# A nanobody against a Cyclobacterium sorting-domain protein

A leucine on an exposed strand marks the middle of this site, offering a partner both its backbone and its side chain. It belongs to the target, a secretion system C-terminal sorting domain-containing protein from Cyclobacterium.

Target sequence: MKNILKSSAIAALMLVSLTSMAEEPSTSLTKGSEATSLVFKMNAPSQASSVSISDENGHTLFYEYVMDTDYSKLFNLKNLHSGTYHLNVNNEASTIVYSVAIKDKMVTSINKIESITPSVFEEEGQKVHLNLENKDLSKVNIKIQNEADAQFFGETLISQANIVKTFNFEKANKGNYTITVKDGKKVYQKNIHVN

Starting nanobody: QVQLVESGGGLVQAGGSLRLSCAASRRIPSNSAMAWFRQAPGKEREFVAKIKWSDGSTTYGDSVKGRFTISRDKGKNTVYLQMDSLKPEDTAVYYCAAELPVKPPYMPVYRIYWGQGTQVTVSS

In silico complex, binder last:
């Protein structure tokens, strides 16, 4: 919007600060040159992102913390068995998930699944607060894994309407961790880097 | 960091030929590949041709097989795309790509560097 609040001295408007804070990455995931290869492109916003690939059981097969504005990778899935895999793109504003199906050493489908703001996670130093309103009373699965796929926490919550948890990483080993919350059809993820 | 510079695009009549070139800003490692992709308006970027840097083996997309030839000059860090028997449906922006390996735990991963693209327009 070329005219929005250029003269910011006018008390009337609109949301000047919002445009700089709430940008979603532009992403694409397409088949590559081989039956099992994927080309991923991301033009990232001003915020750091993570890109990961997990199997249908939640095991992390690839993880990378991304600071660059342009990110492009080819992933060769030739050694993966048939099944469903997820390519996850996370930053503070959004989570984008691609579901990728492999059958008989071929990528058979690529579907984008978005789970976009509001964020259910809030960082406070080395603590992460989860606040999830589960008004449908769906089964909620929570897990925490590191980049080596070691699980540090797992819980299944049944028929709970408001889920409030705090995960404290102050004494966690140095490394990268991912909190994953599945709420029926929605997936929420938070990446934590422990120095 | 690899920068890629394409050249050779332009306007050509159907049945004609063009040769694209793409020069890399530094030496391409032997375990890498260079490739051409294309993107027509309103369509996803699609694979055209790939050449493995070490042995020169090639792969082509089905729509261009038999009409396009990818080749390389390792000394010049340059890949070429000879496009013959051009059709109006070959009209697109053609992108050069360099696919450099990274060290994944279980899955081969390549970093892709892209050129800016060069327009090819085939008139009927």
């Amino acid at each position: 919007m070329k005219n929005i609040l250029k003269s910011s001295a006018i008390a009337a408007l609109m949301l000047v600060s919002l445009t700089s804070m709430a940008e979603e990455p532009s992403t694409s995931l397409t088949k590559g040159s081989e039956a099992t290869s994927l080309v991923f492109k991301m033009n990232a916003p001003s915020q750091a992102s993570s890109v990961s690939i997990s199997d249908e059981n939640g095991h992390t097969l690839f993880y990378e913390y991304v600071m660059d504005t342009d990110y492009s990778k080819l992933f060769n899935l030739k050694n993966l068995h048939s099944g469903t895999y997820h390519l996850n793109v996370n930053n503070e504003a959004s989570t984008i998930v691609y579901s990728v199906a492999i059958k008989d050493k071929m990528v058979t489908s690529i579907n984008k699944i978005e789970s976009i703001t509001p964020s259910v996670f809030e960082e406070e130093g080395q603590k992460v607060h989860l606040n999830l309103e589960n008004k449908d009373l769906s089964k909620v699965n929570i897990k925490i894994q590191n980049e080596a796929d070691a699980q540090f926490f797992g819980e299944t919550l049944i028929s709970q309407a408001n889920i409030v948890k705090t995960f404290n990483f102050e004494k966690a080993n140095k490394g990268n961790y991912t909190i994953t919350v599945k709420d029926g059809k929605k997936v929420y993820q938070k990446n934590i880097h422990v120095n | 960091q690899v920068q890629l510079v394409e050249s050779g695009g332009g306007l050509v009549q159907a049945g004609g030929s063009l040769r694209l070139s793409c020069a890399a800003s530094r030496r391409i490692p032997s375990n890498s590949a260079m490739a051409w992709f294309r993107q027509a308006p309103g369509k996803e970027r699609e694979f055209v041709a790939k050449i493995k840097w070490s042995d020169g083996s090639t792969t082509y997309g089905d729509s261009v097989k038999g009409r396009f030839t990818i080749s390389r000059d390792k000394g010049k860090n340059t890949v070429y795309l000879q496009m013959d028997s051009l059709k109006p449906e070959d009209t697109a922006v053609y992108y050069c790509a360099a696919e450099l390996p990274v060290k994944p735990p279980y899955m081969p991963v390549y970093r892709i560097y892209w050129g800016q693209g060069t327009q090819v327009t085939v008139s009927s």

Every structure and binding effect here is computed, not measured. Numbering runs sequentially along each chain, without an antibody scheme.

The nanobody's CDR3 loop pairs with the target strand from Ser72 to Asn76, around Leu74, while its framework meets neighboring residues. Each step alters the working design, the best nanobody so far.

## Step 1: Val102Met

Val102, in CDR3, grazes target Lys73. True or false: relative to the starting design, Val102Met would favor predicted binding?

Result: True, predicted binding improves, and Met102 is kept. It packs against Lys73, probably because its longer side chain reaches the lysine's hydrocarbon stem. Binder Tyr106 also gains contact with target Leu61.

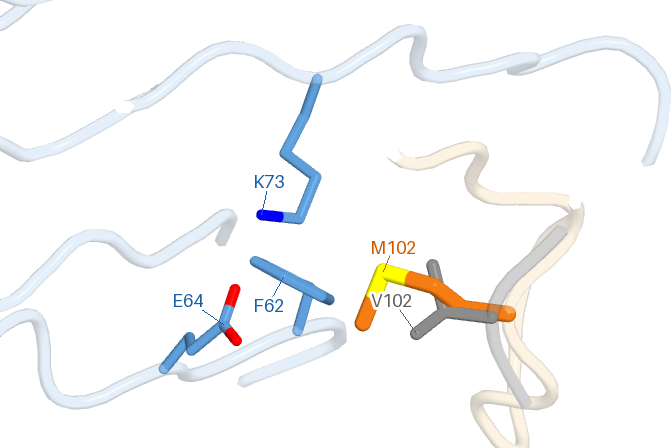
Val102Met, with the old side chain gray, the new one orange, and target Phe62, Glu64 and Lys73 blue. Here and below, any dashes link polar atoms that lie close in one sampled model; the text follows the consensus of the predictions, so the two can differ.

## Step 2: Glu99Ile and Tyr106His

In CDR3, Glu99 brushes target Leu74 and Tyr106 rests on target Leu61. If we introduce Glu99Ile and Tyr106His, does predicted binding go down?

Result: Yes, it is predicted to drop sharply, and neither is kept. No reliable complex emerges, and this step cannot apportion the blame.

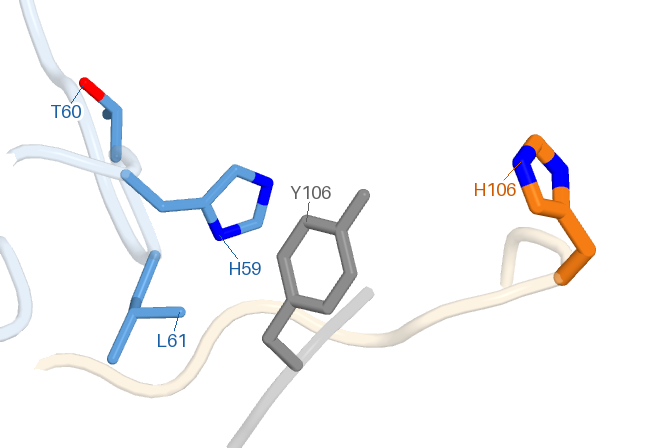
Tyr106His, overlaid on the earlier pose, near target His59, Thr60 and Leu61.

## Step 3: Tyr106Asp

Here only the ring lying on target Leu61 is replaced. True or false: Tyr106Asp would boost predicted affinity?

Result: False; modelled affinity falls steeply, so Tyr106 stays. The binding arrangement becomes uncertain. A short, charged side chain is probably a poor partner for leucine.

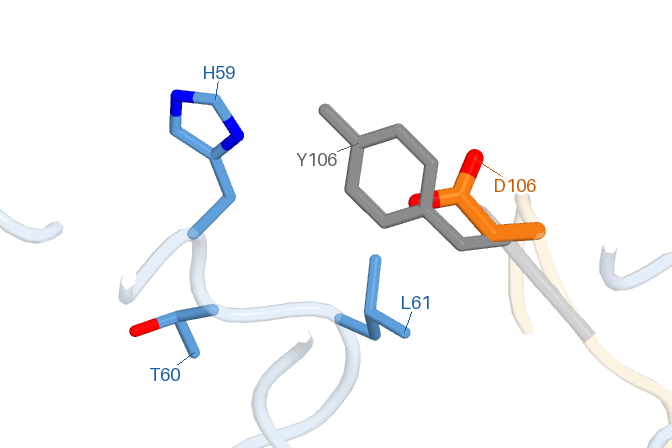
Tyr106Asp beside target His59, Thr60 and Leu61.

## Step 4: Val109Met

CDR3's Val109 nestles among target Phe62, Lys73 and Phe75. True or false: relative to the working design, Val109Met would favor predicted binding?

Result: False; it is expected to disfavor binding strongly and is discarded. The nanobody cannot be placed reliably, perhaps because methionine is too long for this space.

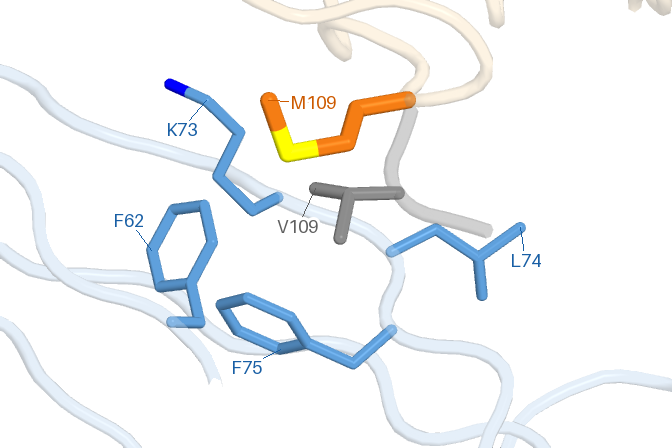
Val109Met, overlaid on the earlier pose, among target Phe62, Lys73, Leu74 and Phe75.

## Step 5: Leu100Gln and Ile112Val

In CDR3, Leu100 has no lasting target contact, while Ile112 touches target Ser72, Lys73 and Leu74 and shares a backbone hydrogen bond with Ser72. With Leu100Gln and Ile112Val, does predicted binding go down?

Result: No, computed binding rises greatly, and both are carried forward. Val112 preserves those contacts, and Gln100 makes no steady ones. In the framework, Arg45 loses a like-charge approach to target Lys41 and hydrogen-bonds to target Ser28 and Thr30, while Phe47 meets target Gly32. Valine may fit more easily, or glutamine may suit solvent better, but neither can be credited alone.

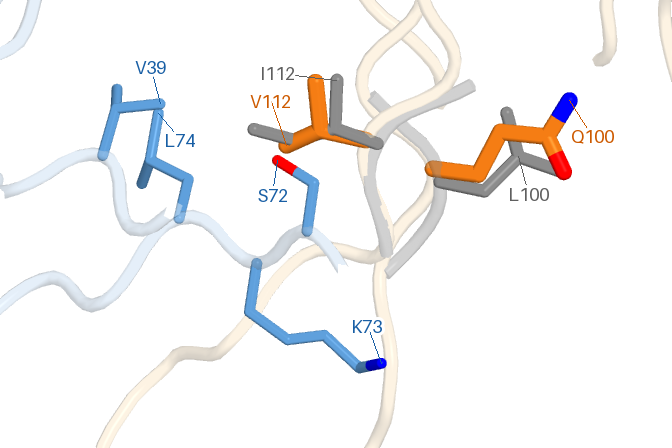
Ile112Val and Leu100Gln, with target Val39, Ser72, Lys73 and Leu74.

## Step 6: Tyr106Glu and Tyr110Asn

Tyr106 covers target Leu61, and CDR3's Tyr110 holds target Leu74 through packing and a backbone hydrogen bond. True or false: Tyr106Glu with Tyr110Asn would boost predicted affinity?

Result: False; expected affinity plunges, and both tyrosines stay. No dependable complex is found. Losing aromatic cover on either leucine could be responsible.

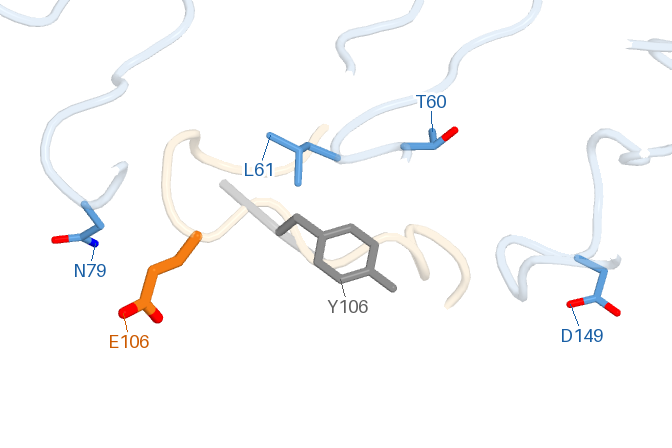
Tyr106Glu with target Thr60, Leu61, Asn79 and Asp149.

## Step 7: Pro104Ile

Pro104, in CDR3, only skims target Phe62. True or false: Pro104Ile would favor predicted binding?

Result: False; modelled binding is essentially unaffected, so Pro104 remains. Isoleucine does lie against Phe62, but extra nonpolar contact here seems to add little.

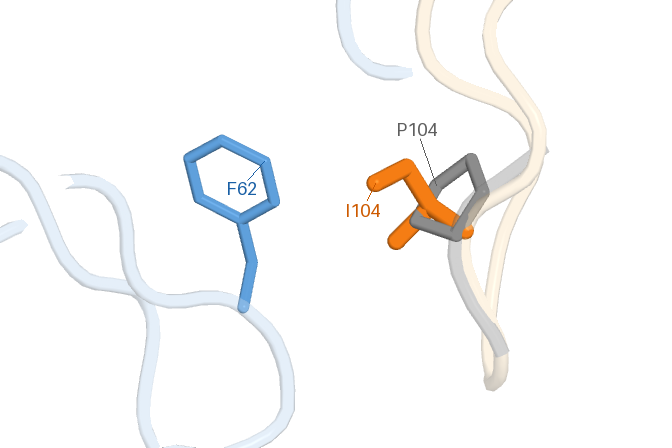
Pro104Ile beside target Phe62.

## Step 8: Glu99Gln

Glu99 makes only glancing contact with target Leu74. If we introduce Glu99Gln, does predicted binding go down?

Result: Yes, the predicted drop is large, and Glu99 stays. No clear binding arrangement survives. Glutamine is similar in size but neutral, which suggests that charge matters, though the target contacts do not explain why.

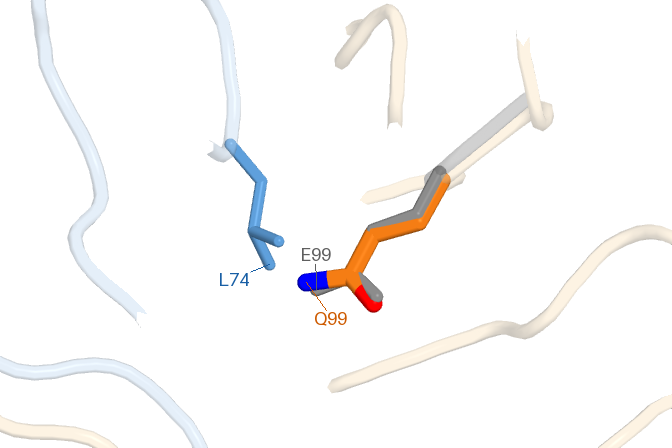
Glu99Gln, overlaid on the earlier pose, near target Leu74.

## Step 9: Val112Phe

Val112 pairs with the backbone of target Ser72 and lies against Lys73 and Leu74. True or false: Val112Phe would boost predicted affinity?

Result: False; computed affinity goes far down, and Val112 is retained. The complex becomes uncertain, plausibly because a bulky ring pushes the paired strands apart.

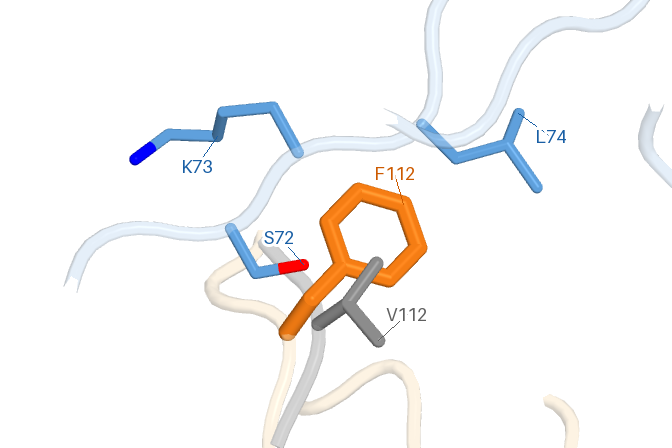
Val112Phe, overlaid on the earlier pose, with target Ser72, Lys73 and Leu74.

## Step 10: Val109Ile

Val109 contacts target Phe62, Lys73 and Phe75. True or false: Val109Ile, which adds one carbon, would favor predicted binding?

Result: False; it is predicted to disfavor binding heavily and is dropped. Isoleucine touches the same residues, but binder Arg45 loses its hydrogen bonds to target Ser28 and Thr30. Extra bulk in a snug space may shift the whole nanobody.

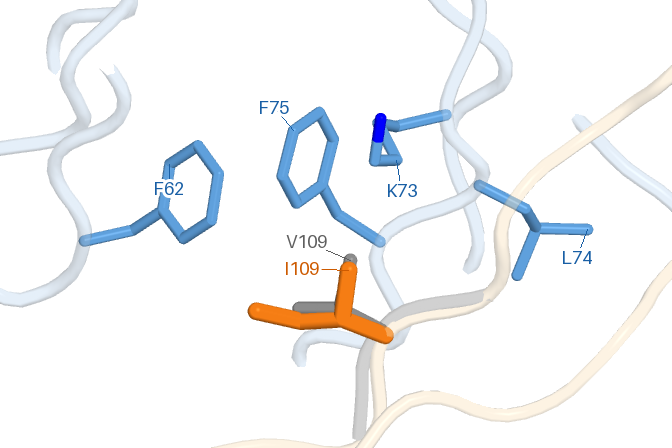
Val109Ile among target Phe62, Lys73, Leu74 and Phe75.

## Step 11: Pro104Asn

Pro104 scarcely reaches target Phe62. If we introduce Pro104Asn, does predicted binding go down?

Result: No, modelled binding goes up, and Asn104 joins the working design. It hydrogen-bonds to the backbone of target Leu61, which proline and isoleucine side chains cannot do. This apparently outweighs binder Arg45 losing its bonds to target Ser28 and Thr30, and binder Met107 leaving target Leu77.

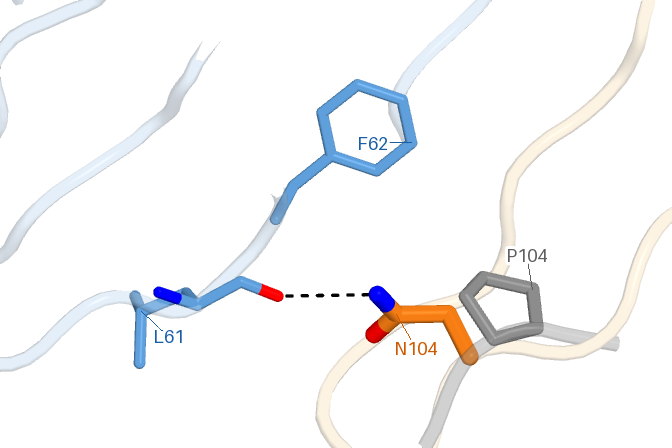
Pro104Asn beside target Leu61 and Phe62.

## Step 12: Tyr106Phe

Tyr106 now leans on target His59 and Leu61. True or false: Tyr106Phe would boost predicted affinity?

Result: False; expected affinity stays about level, and Tyr106 remains. Phenylalanine keeps the Leu61 contact but not His59, while binder Arg45 hydrogen-bonds to target Ser28, Thr30 and the Val39 backbone. The ring seems to matter more than its hydroxyl.

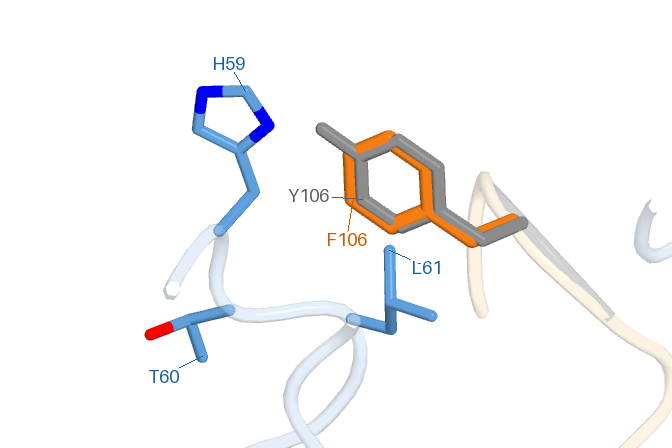
Tyr106Phe with target His59, Thr60 and Leu61.

## Step 13: Met107Trp and Val112Ala

CDR3's Met107 sits against target Ile53, Leu61 and Phe75, and Val112 runs along target Ser72 to Leu74. True or false: Met107Trp with Val112Ala would favor predicted binding?

Result: False; the pair greatly disfavors computed binding and is set aside. No trustworthy placement results. Tryptophan may crowd its patch, alanine may leave a gap, or both.

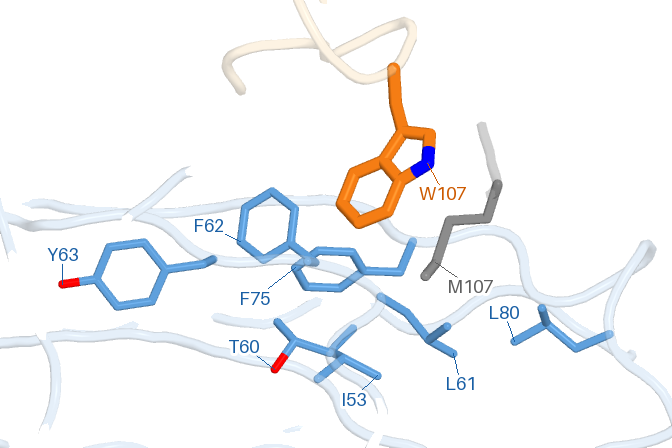
Met107Trp, overlaid on the earlier pose, with target residues including Ile53, Leu61 and Phe75.

## Step 14: Glu99Asp

Glu99 lies just within reach of target Leu74. If we shorten it with Glu99Asp, does predicted binding go down?

Result: Yes, predicted binding drops, so Glu99 stays. Asp99 has no stable target contact, although binder Lys50 gains a salt bridge with target Glu34. The loss is milder than with glutamine, suggesting that both charge and length count.

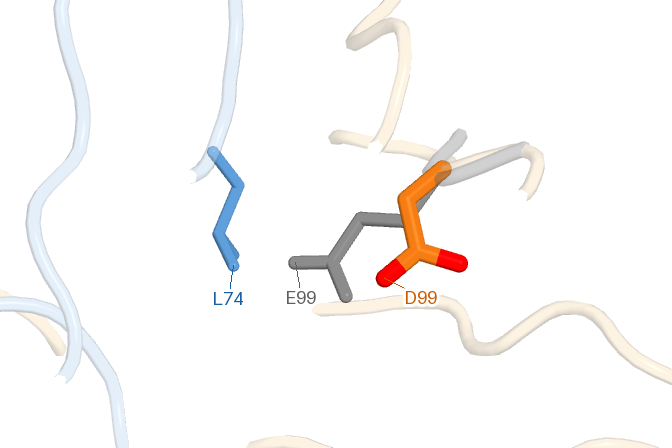
Glu99Asp near target Leu74.

## Step 15: Pro108Gln

CDR3's Pro108 rests on target Asn76, and their backbones hydrogen-bond. True or false: Pro108Gln would boost predicted affinity?

Result: False; modelled affinity holds roughly steady, and Pro108 is retained. Glutamine keeps the backbone bond and swaps packing for another hydrogen bond to Asn76, apparently an even trade. Binder Met107 regains target Leu77.

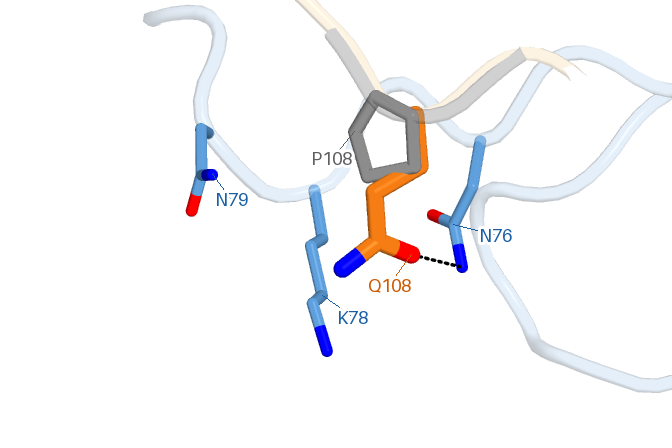
Pro108Gln with target Asn76, Lys78 and Asn79.

## Step 16: Met107Lys

Met107 covers target Ile53, Leu61 and Phe75. True or false: relative to the working design, Met107Lys would favor predicted binding?

Result: False; it is expected to weaken binding severely, so Met107 stays. No convincing complex forms, probably because burying a charge among nonpolar residues is costly.

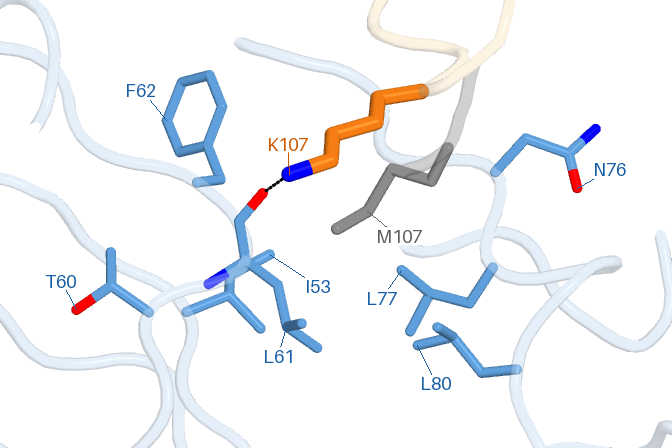
Met107Lys, overlaid on the earlier pose, with target residues including Ile53, Leu61 and Leu77.

## Step 17: Tyr110Glu and Val112Arg

Tyr110 and Val112 pack along the target strand, bonding to the backbones of Leu74 and Ser72 respectively. With Tyr110Glu and Val112Arg, does predicted binding go down?

Result: Yes, computed binding falls sharply, and neither is kept. The nanobody's position becomes unreliable. Either charge could disturb the packing around target Leu74.

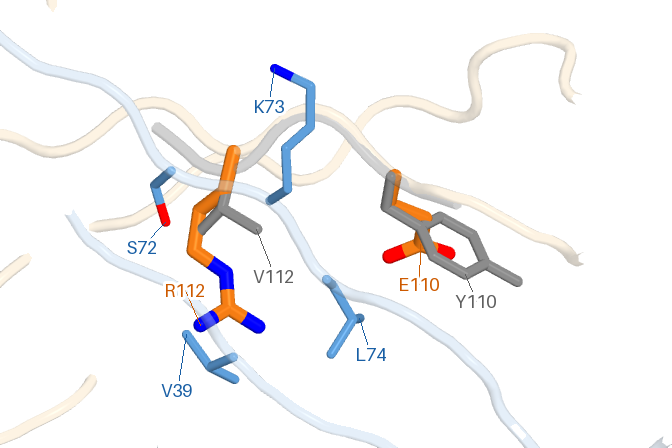
Val112Arg and Tyr110Glu with target Val39, Ser72, Lys73 and Leu74.

## What this target wants

The best design carries Leu100Gln, Val102Met, Pro104Asn and Ile112Val. Its interface is modelled with confidence, and its predicted binding is far better than the starting nanobody's.

Final sequence: QVQLVESGGGLVQAGGSLRLSCAASRRIPSNSAMAWFRQAPGKEREFVAKIKWSDGSTTYGDSVKGRFTISRDKGKNTVYLQMDSLKPEDTAVYYCAAEQPMKNPYMPVYRVYWGQGTQVTVSS

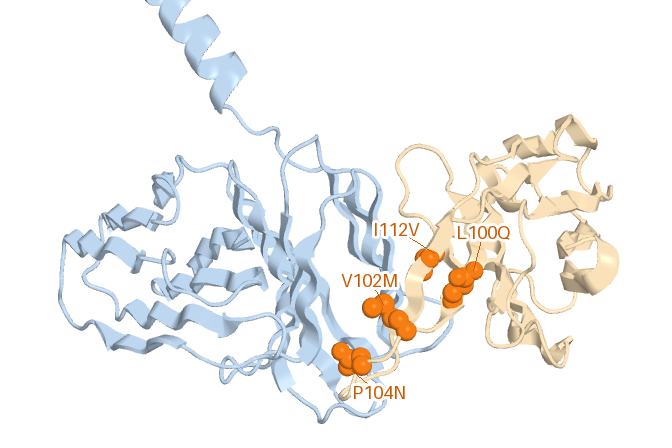
The final complex, with the target pale blue, the binder pale orange and the substituted side chains as orange spheres.

The predictions favor a CDR3 whose backbone at 108, 110 and 112 pairs with target Asn76, Leu74 and Ser72, supported by framework Phe37 and Trp114 on target Val39. They prefer valine at 109, where even isoleucine fares badly, and valine at 112, whose gain is seen only alongside Gln100.

Around that strand, they favor Met107 on the target's nonpolar patch, an aromatic ring at 106 over target Leu61, Asn104 bonding to that leucine's backbone, and Met102 against target Lys73. Glu99 is worth keeping despite its faint contact, as is Tyr110, though it is never varied alone. Position 108 tolerates glutamine. The models argue against extra bulk at 109, a large ring at 112, charge at 106 or 107, and loss of the negative charge at 99.